A tryptophan lies amid the leucines, isoleucines and tyrosines of this binding site, a largely hydrophobic surface built from β-strands. The target is a putative tail fiber protein from Megamonas that contains a gp53-like C-terminal domain.

Target sequence: MVCYRLLISLGNSKLNEIKYNKYGYYCEFPNGLLIQWGRGKCYEYQRYPIPFTTAVSPVVSGGGKGASMVDIGSFSANGFSAHLSDGYGQHDSFYWIAIGY

Starting minibinder, 94 residues: DKEEEEEILRILLEEQLEILITLAEITGEDIELYIIFERDGKITNITLKKDKKKKEIIVDLATNGKNPKSKRKRFKAKKESYEEIVDFVMDFIQ

Predicted complex (target, then binder):
């Protein structure tokens, strides 16, 4: 079994540890900024790995298969739902990132 | 087994590549991301870098141990590069 440690630096700041659970990845920065990300499935509610203090709408991406139409169905401090489609049909899954506190 | 571990790493790598590109675009900042793991007593460090002004990803690979090695390669910063980056990493850790 492989054990992973993940770290990230923004703008040449010091390294911050990325944590994760079954819902995705998250990184808490010293100033209280919280960045979360992962993969979700279209039409399924995606929980954020940990709750934000307020409602946050994510940025979503279909993985670069041409232009995508994005519909964020709902969002809260605890998660969101979304679906993406392109000229070929709808995506099964998407990448997402959420930034907040 | 080895094939399952490699699939897990492939998925992990693709997810971090997506955040690397997306976060760099959103923030306009340099982004560095490190994946560190141990396999068969050997520690491997995968470093993914996106410079805020360049459309490329720099991938640095290094192992410790008896016979330490390292490699660096540049790729276009787009989703079409993910498979190439995954292959580059998988070849290195064999």
């Amino acid at each position: 079994m492989v054990c992973y440690r993940l770290l990230i630096s923004l703008g040449n700041s010091k390294l911050n540890e990325i944590k994760y659970n079954k819902y995705g990845y998250y990184c808490e920065f010293p100033n209280g900024l919280l960045i979360q990300w992962g993969r979700g499935k279209c039409y399924e509610y995606q929980r954020y790995p940990i709750p934000f203090t307020t409602a946050v709408s994510p940025v979503v991406s279909g993985g670069g298969k041409g232009a995508s139409m994005v519909d964020i169905g709902s969002f809260s401090a605890n998660g969101f739902s979304a679906h993406l489609s392109d000229g070929y049909g709808q995506h099964d899954s998407f990448y997402w990132i959420a930034i907040g506190y | 087994d080895k094939e399952e571990e490699e699939e897990i790493l492939r998925i992990l790598l693709e997810e971090q590549l997506e955040i690397l590109i997306t976060l760099a675009e959103i923030t306009g900042e340099d982004i560095e991301l490190y994946i560190i793991f141990e396999r068969d007593g050997k520690i491997t460090n995968i470093t993914l870098k996106k410079d805020k002004k360049k459309k490329e990803i720099i991938v640095d690979l290094a192992t410790n141990g008896k016979n330490p090695k390292s490699k660096r390669k540049r790729f276009k910063a787009k989703k079409e590069s993910y498979e190439e980056i995954v292959d580059f990493v998988m070849d290195f850790i064999q």

None of these binders has been made or assayed; structures and binding effects alike are predictions.

The binder lays its first helix across the target's W37 and I97, and pairs its first strand with the target's backbone at R5, L7 and S9. Each design below mutates the reference, the best binder so far, beginning with the starting sequence. Mutations carry forward only when a design becomes the reference.

## Design 1: positions 18 and 23

E18->I with L23->Q is predicted to weaken binding greatly. In the reference helix, E18 hydrogen-bonds to target S61, and L23 rests against target L10, I35 and I97. The mutant cannot be placed reliably. Losing a hydrogen bond and burying a polar amide are both plausible costs.

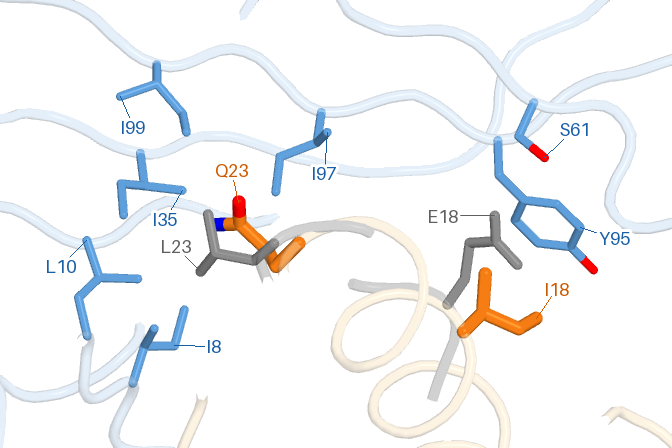
L23->Q and E18->I near target L10, I35, S61 and Y95, with old side chains gray, new ones orange and target residues blue. Here and below, any dashes link polar atoms that lie close in one sampled model; some don't hold up in repeat predictions, and the text doesn't count them.

## Design 2: positions 9 and 23

With L9->G and L23->R, the design is far less likely to bind, by the model, and its placement is uncertain. Glycine removes the side chain that meets target Y4 and may loosen the helix, while arginine brings charge to the hydrophobic patch that held L23.

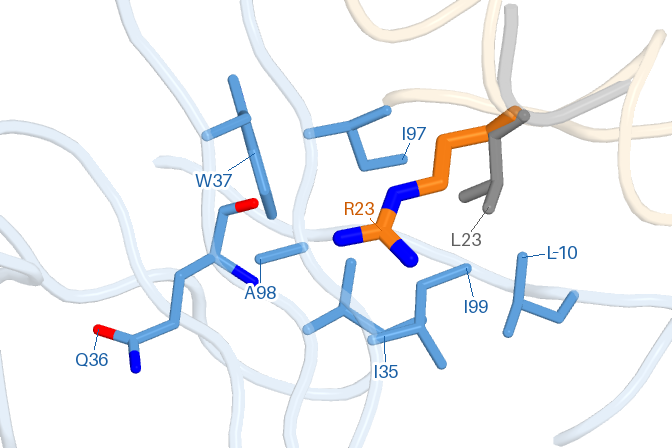
L23->R, superimposed on the reference pose, near target L10, I35 and I97.

## Design 3: positions 31 and 37

The strand mutations I31->F and F37->L are predicted to weaken binding sharply. F31 keeps isoleucine's partners, target I8 and L10, but L37 only grazes target V2 and Y4, which F37 covered. Binder L23 also loses target L10, and Q16 its hydrogen bond to target W37. Crowding at 31 and underfilling at 37 may both contribute.

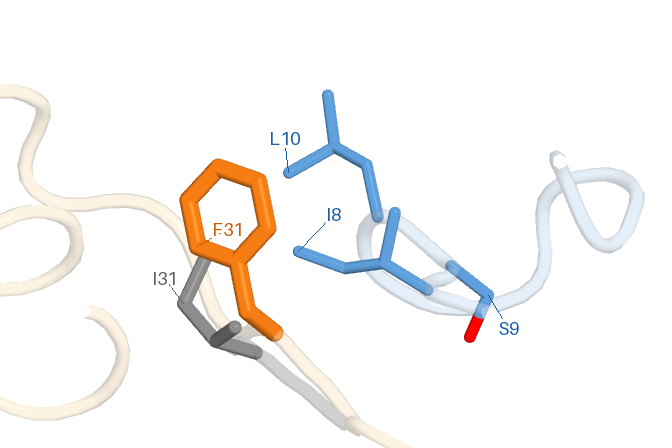
I31->F beside target I8, S9 and L10.

## Design 4: positions 12 and 31

Combining L12->F with I31->F leaves the design much less likely to bind, by the model. F12 retains target L6 and Y25 but loses Y4, and binder E15 no longer hydrogen-bonds to target Y25. Binder L23 again parts from target L10, hinting that F31 crowds its neighbor, though neither design isolates that mutation.

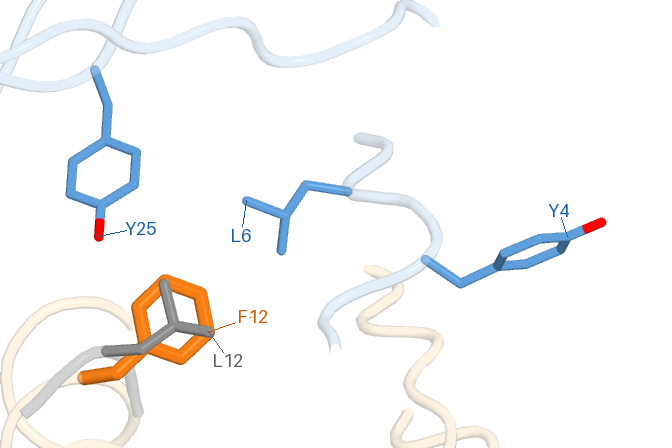
L12->F beside target Y4, L6 and Y25.

## Design 5: positions 33 and 34

L33->P and Y34->F together are predicted to weaken binding severely, and no dependable complex emerges. In the reference, L33 contacts target I18 and Y34 pairs with the backbone of target L7. Proline is the likelier culprit, since it lacks a backbone NH and fits poorly within a strand.

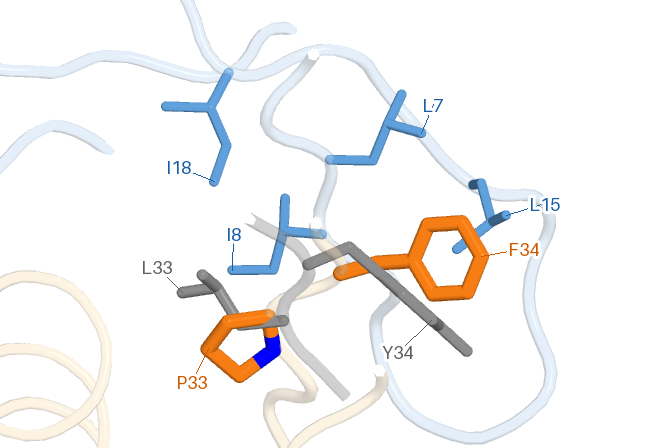
Y34->F and L33->P near target L7, I8, L15 and I18.

## Design 6: positions 32 and 36

E32->S with I36->V leaves predicted binding about the same. Both positions keep their backbone hydrogen bonds, to target S9 and R5 respectively. Such bonds need no particular side chain, which may explain the tolerance.

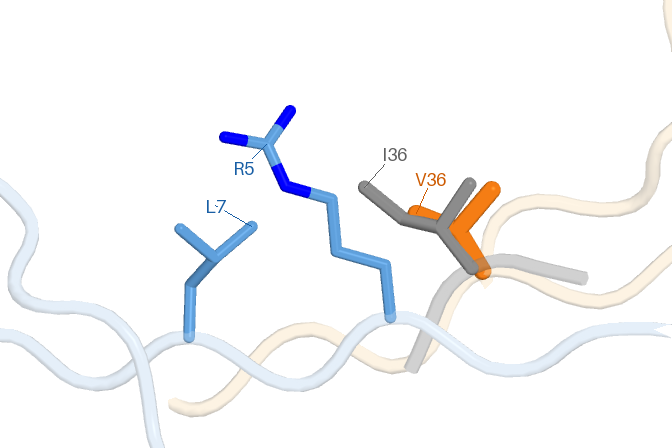
I36->V beside target R5 and L7.

## Design 7: positions 36 and 79

Carrying I36->D and K79->L, the design is about as likely to bind as the reference, by the model. D36 stays paired with target R5, adding a salt bridge to it and a backbone bond to target Y4. In the second helix, L79 gives up lysine's faint contact with target S61, G63 and G64. Binder L9, L12 and I35 lose target Y4, so gains and losses may cancel.

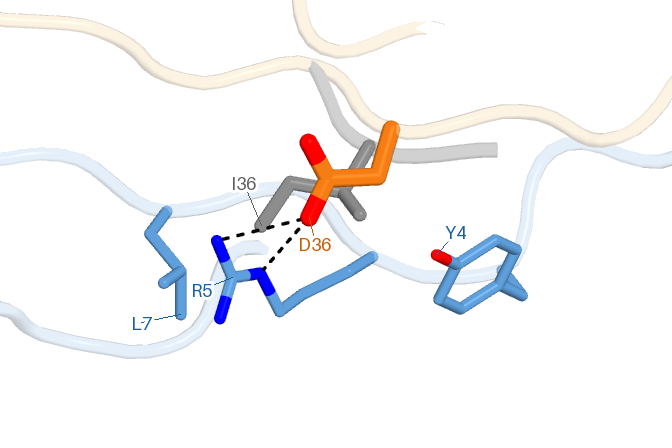
I36->D beside target Y4, R5 and L7.

## Design 8: positions 23 and 35

L23->K plus I35->R is predicted to weaken binding drastically, leaving no trustworthy placement. Both put charge where the reference offers hydrocarbon: L23 against target L10, I35 and I97, and the binder's own I35 against target Y4 and L6. Burying either charge is probably costly.

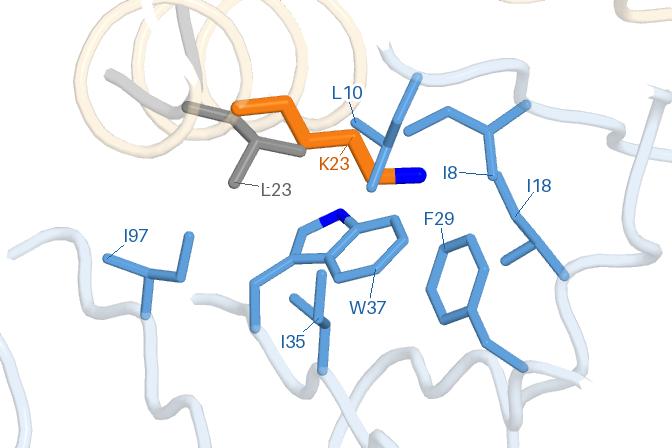
L23->K, superimposed on the reference pose, near target L10, I35 and I97.

## Design 9: positions 14 and 18

With E14->Q and E18->L, the design is less likely to bind, by the model. E14 only brushes target Y95, and Q14 makes no lasting contact. L18 still leans on that tyrosine but cannot hydrogen-bond to target S61, and binder Q16 loses its bond to target W37. These losses may outweigh a new salt bridge from binder E15 to target R39.

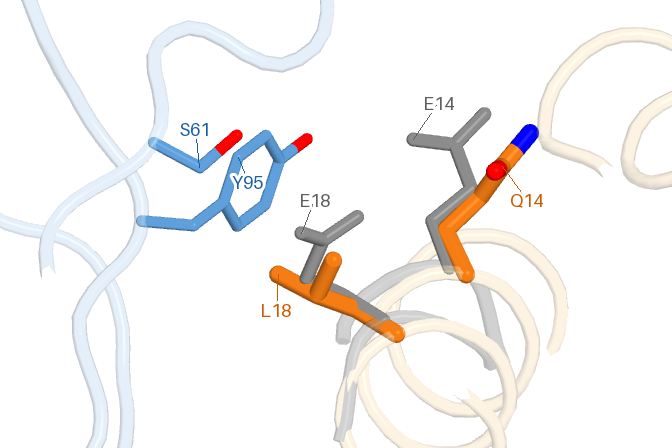
E18->L and E14->Q near target S61 and Y95.

## Design 10: positions 31 and 32

I31->V and E32->Q make little difference to predicted binding. The shorter V31 keeps target I8 but not L10, and Q32 preserves the backbone bond to target S9. Position 31 seems to accept a smaller side chain more readily than a larger one.

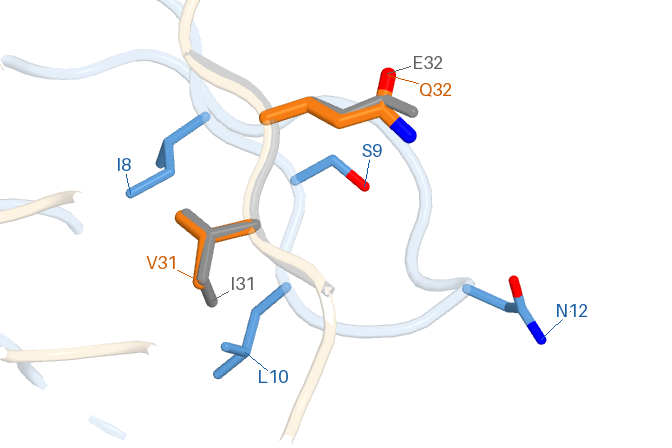
I31->V and E32->Q near target I8, S9, L10 and N12.

## Design 11: positions 26 and 79

I26->L together with K79->R is predicted to strengthen binding, and this design becomes the reference. Where lysine hardly reached the target, R79 hydrogen-bonds to its S61 and lies against its G63 and G64. A flat guanidinium group plausibly suits the exposed backbone of these glycines. L26 keeps target I97 but loses V59 and I99, while binder E14 gains a salt bridge to target R39. Neither mutation can be credited alone.

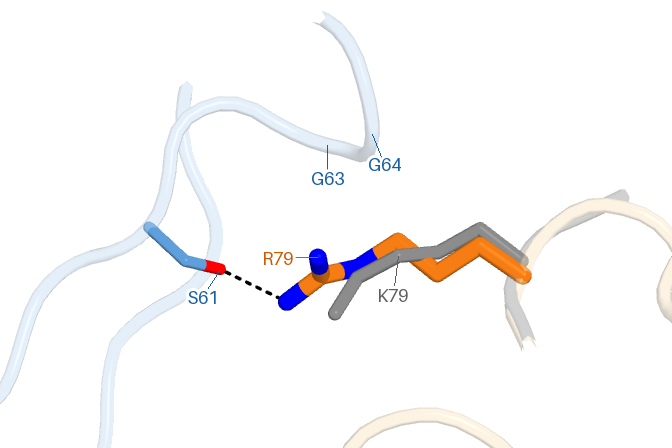
K79->R beside target S61, G63 and G64.

## Design 12: positions 34 and 35

After Y34->S and I35->V, predicted binding is essentially unchanged. S34 loses tyrosine's packing against target L7 and L15 but keeps the backbone pairing, and V35 holds target L6 without Y4. The pairing appears to matter more here than side-chain bulk.

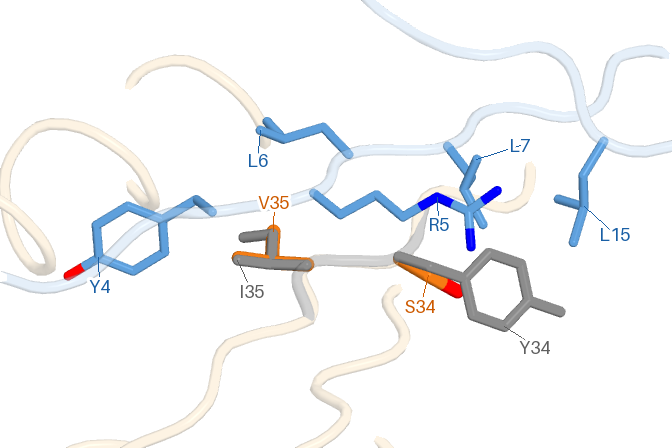
Y34->S and I35->V near target Y4, L6, L7 and L15.

## Design 13: positions 14 and 19

E14->K and I19->K make the design far less likely to bind, by the model, with no reliable bound arrangement. K14 may repel target R39, the glutamate's salt-bridge partner. K19 would put a charge where isoleucine covers target W37 and I97.

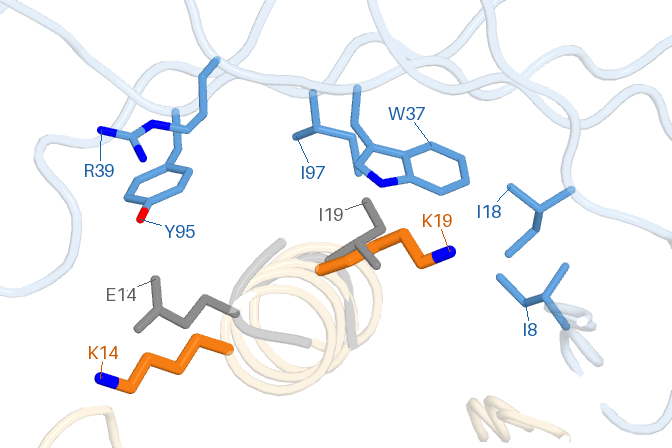
I19->K and E14->K near target W37, R39, Y95 and I97.

## Design 14: positions 33 and 79

L33->N with R79->F is predicted to weaken binding substantially. N33 only skims target I18, leucine's packing partner. F79 loses arginine's contacts with target S61, G63 and G64, and binder Q16 loses its bond to target W37. Either mutation could be responsible, although leucine at 79 is tolerated in design 7.

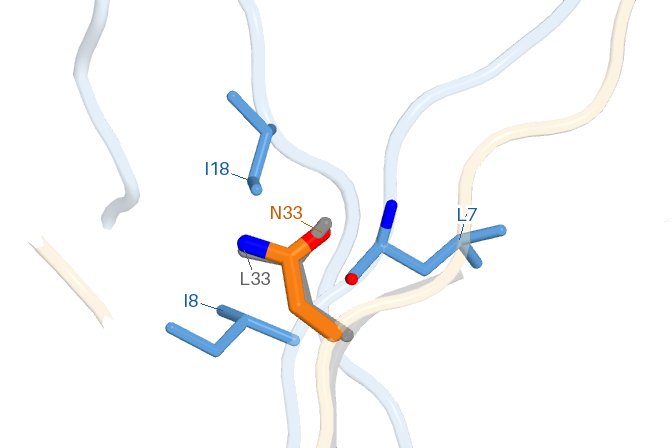
L33->N beside target L7, I8 and I18.

## Design 15: positions 12 and 32

L12->M and E32->I have no clear effect on predicted binding. M12 keeps target Y4 and trades L6 for Y25; flexible methionine may adapt where phenylalanine cannot. I32 maintains the backbone bond to target S9.

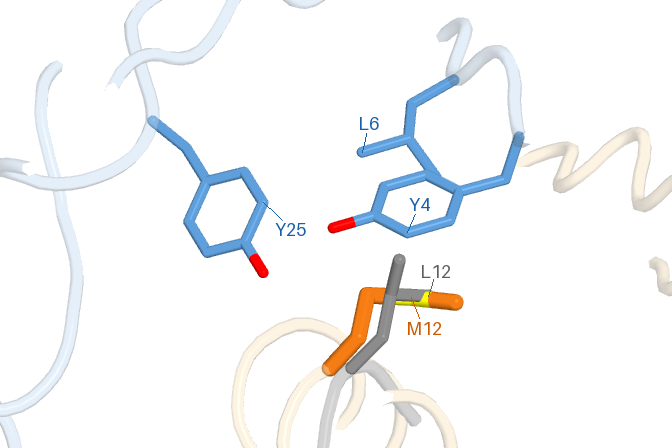
L12->M beside target Y4, L6 and Y25.

## Design 16: positions 19 and 32

With I19->P and E32->Q, the design is more likely to bind, by the model, and becomes the reference. P19 keeps isoleucine's contacts with target W37 and I97 and adds Y95, while Q32 stays paired with target S9. Binder I8 gains target Y4, and E14 loses its salt bridge. Proline's ring may suit the aromatic surface, and E32->Q also occurs in the neutral design 10. Still, the mutations are not separated, and the contacts do not explain how the helix accommodates a proline.

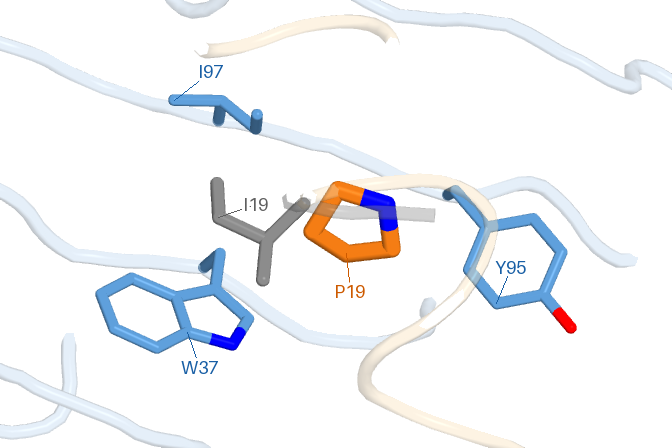
I19->P beside target W37, Y95 and I97.

## The final design

Design 16 is the best overall. It carries I19->P, I26->L, E32->Q and K79->R, and is far more likely to bind than the start, by the model.

Final sequence: DKEEEEEILRILLEEQLEPLITLAELTGEDIQLYIIFERDGKITNITLKKDKKKKEIIVDLATNGKNPKSKRKRFKAKRESYEEIVDFVMDFIQ

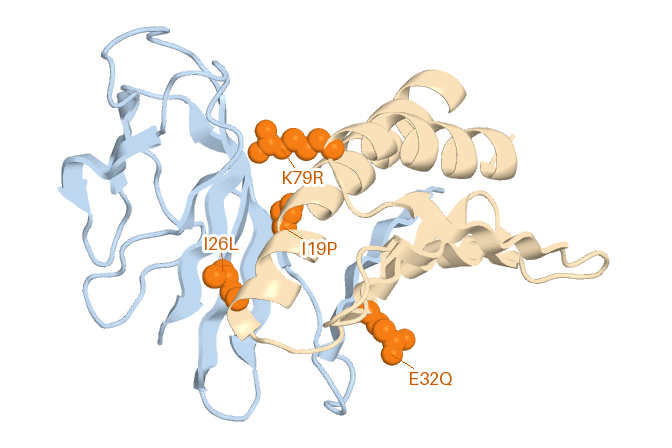
The final complex, with the target pale blue, the binder pale orange and side chains that differ from the start as orange spheres.

## What the target wants

The predictions favor a helix that covers the hydrophobic surface with nonpolar side chains: P19 on target W37, Y95 and I97, L23 on target L10 and I35, and L26, in the final complex, on target V59, I97 and I99. Around them, polar E15, Q16 and E18 hydrogen-bond to target Y25, W37 and S61 respectively. Arginine at 79 accompanies a predicted gain, although it is not among the final complex's contacts.

They also favor an unbroken strand paired with the target's N-terminal strand, with a modest aliphatic residue at binder position 31, leucine at 33 and probably an aromatic ring at 37. Positions 32, 34 and 36 bond through their backbones and tolerate varied side chains.

Because the mutations come in pairs, the cautions are inferences: avoid polar or charged residues at binder position 23, positive charge at 19 or 35, nonpolar residues at 18, phenylalanine at 12 or 31, and proline or asparagine at 33.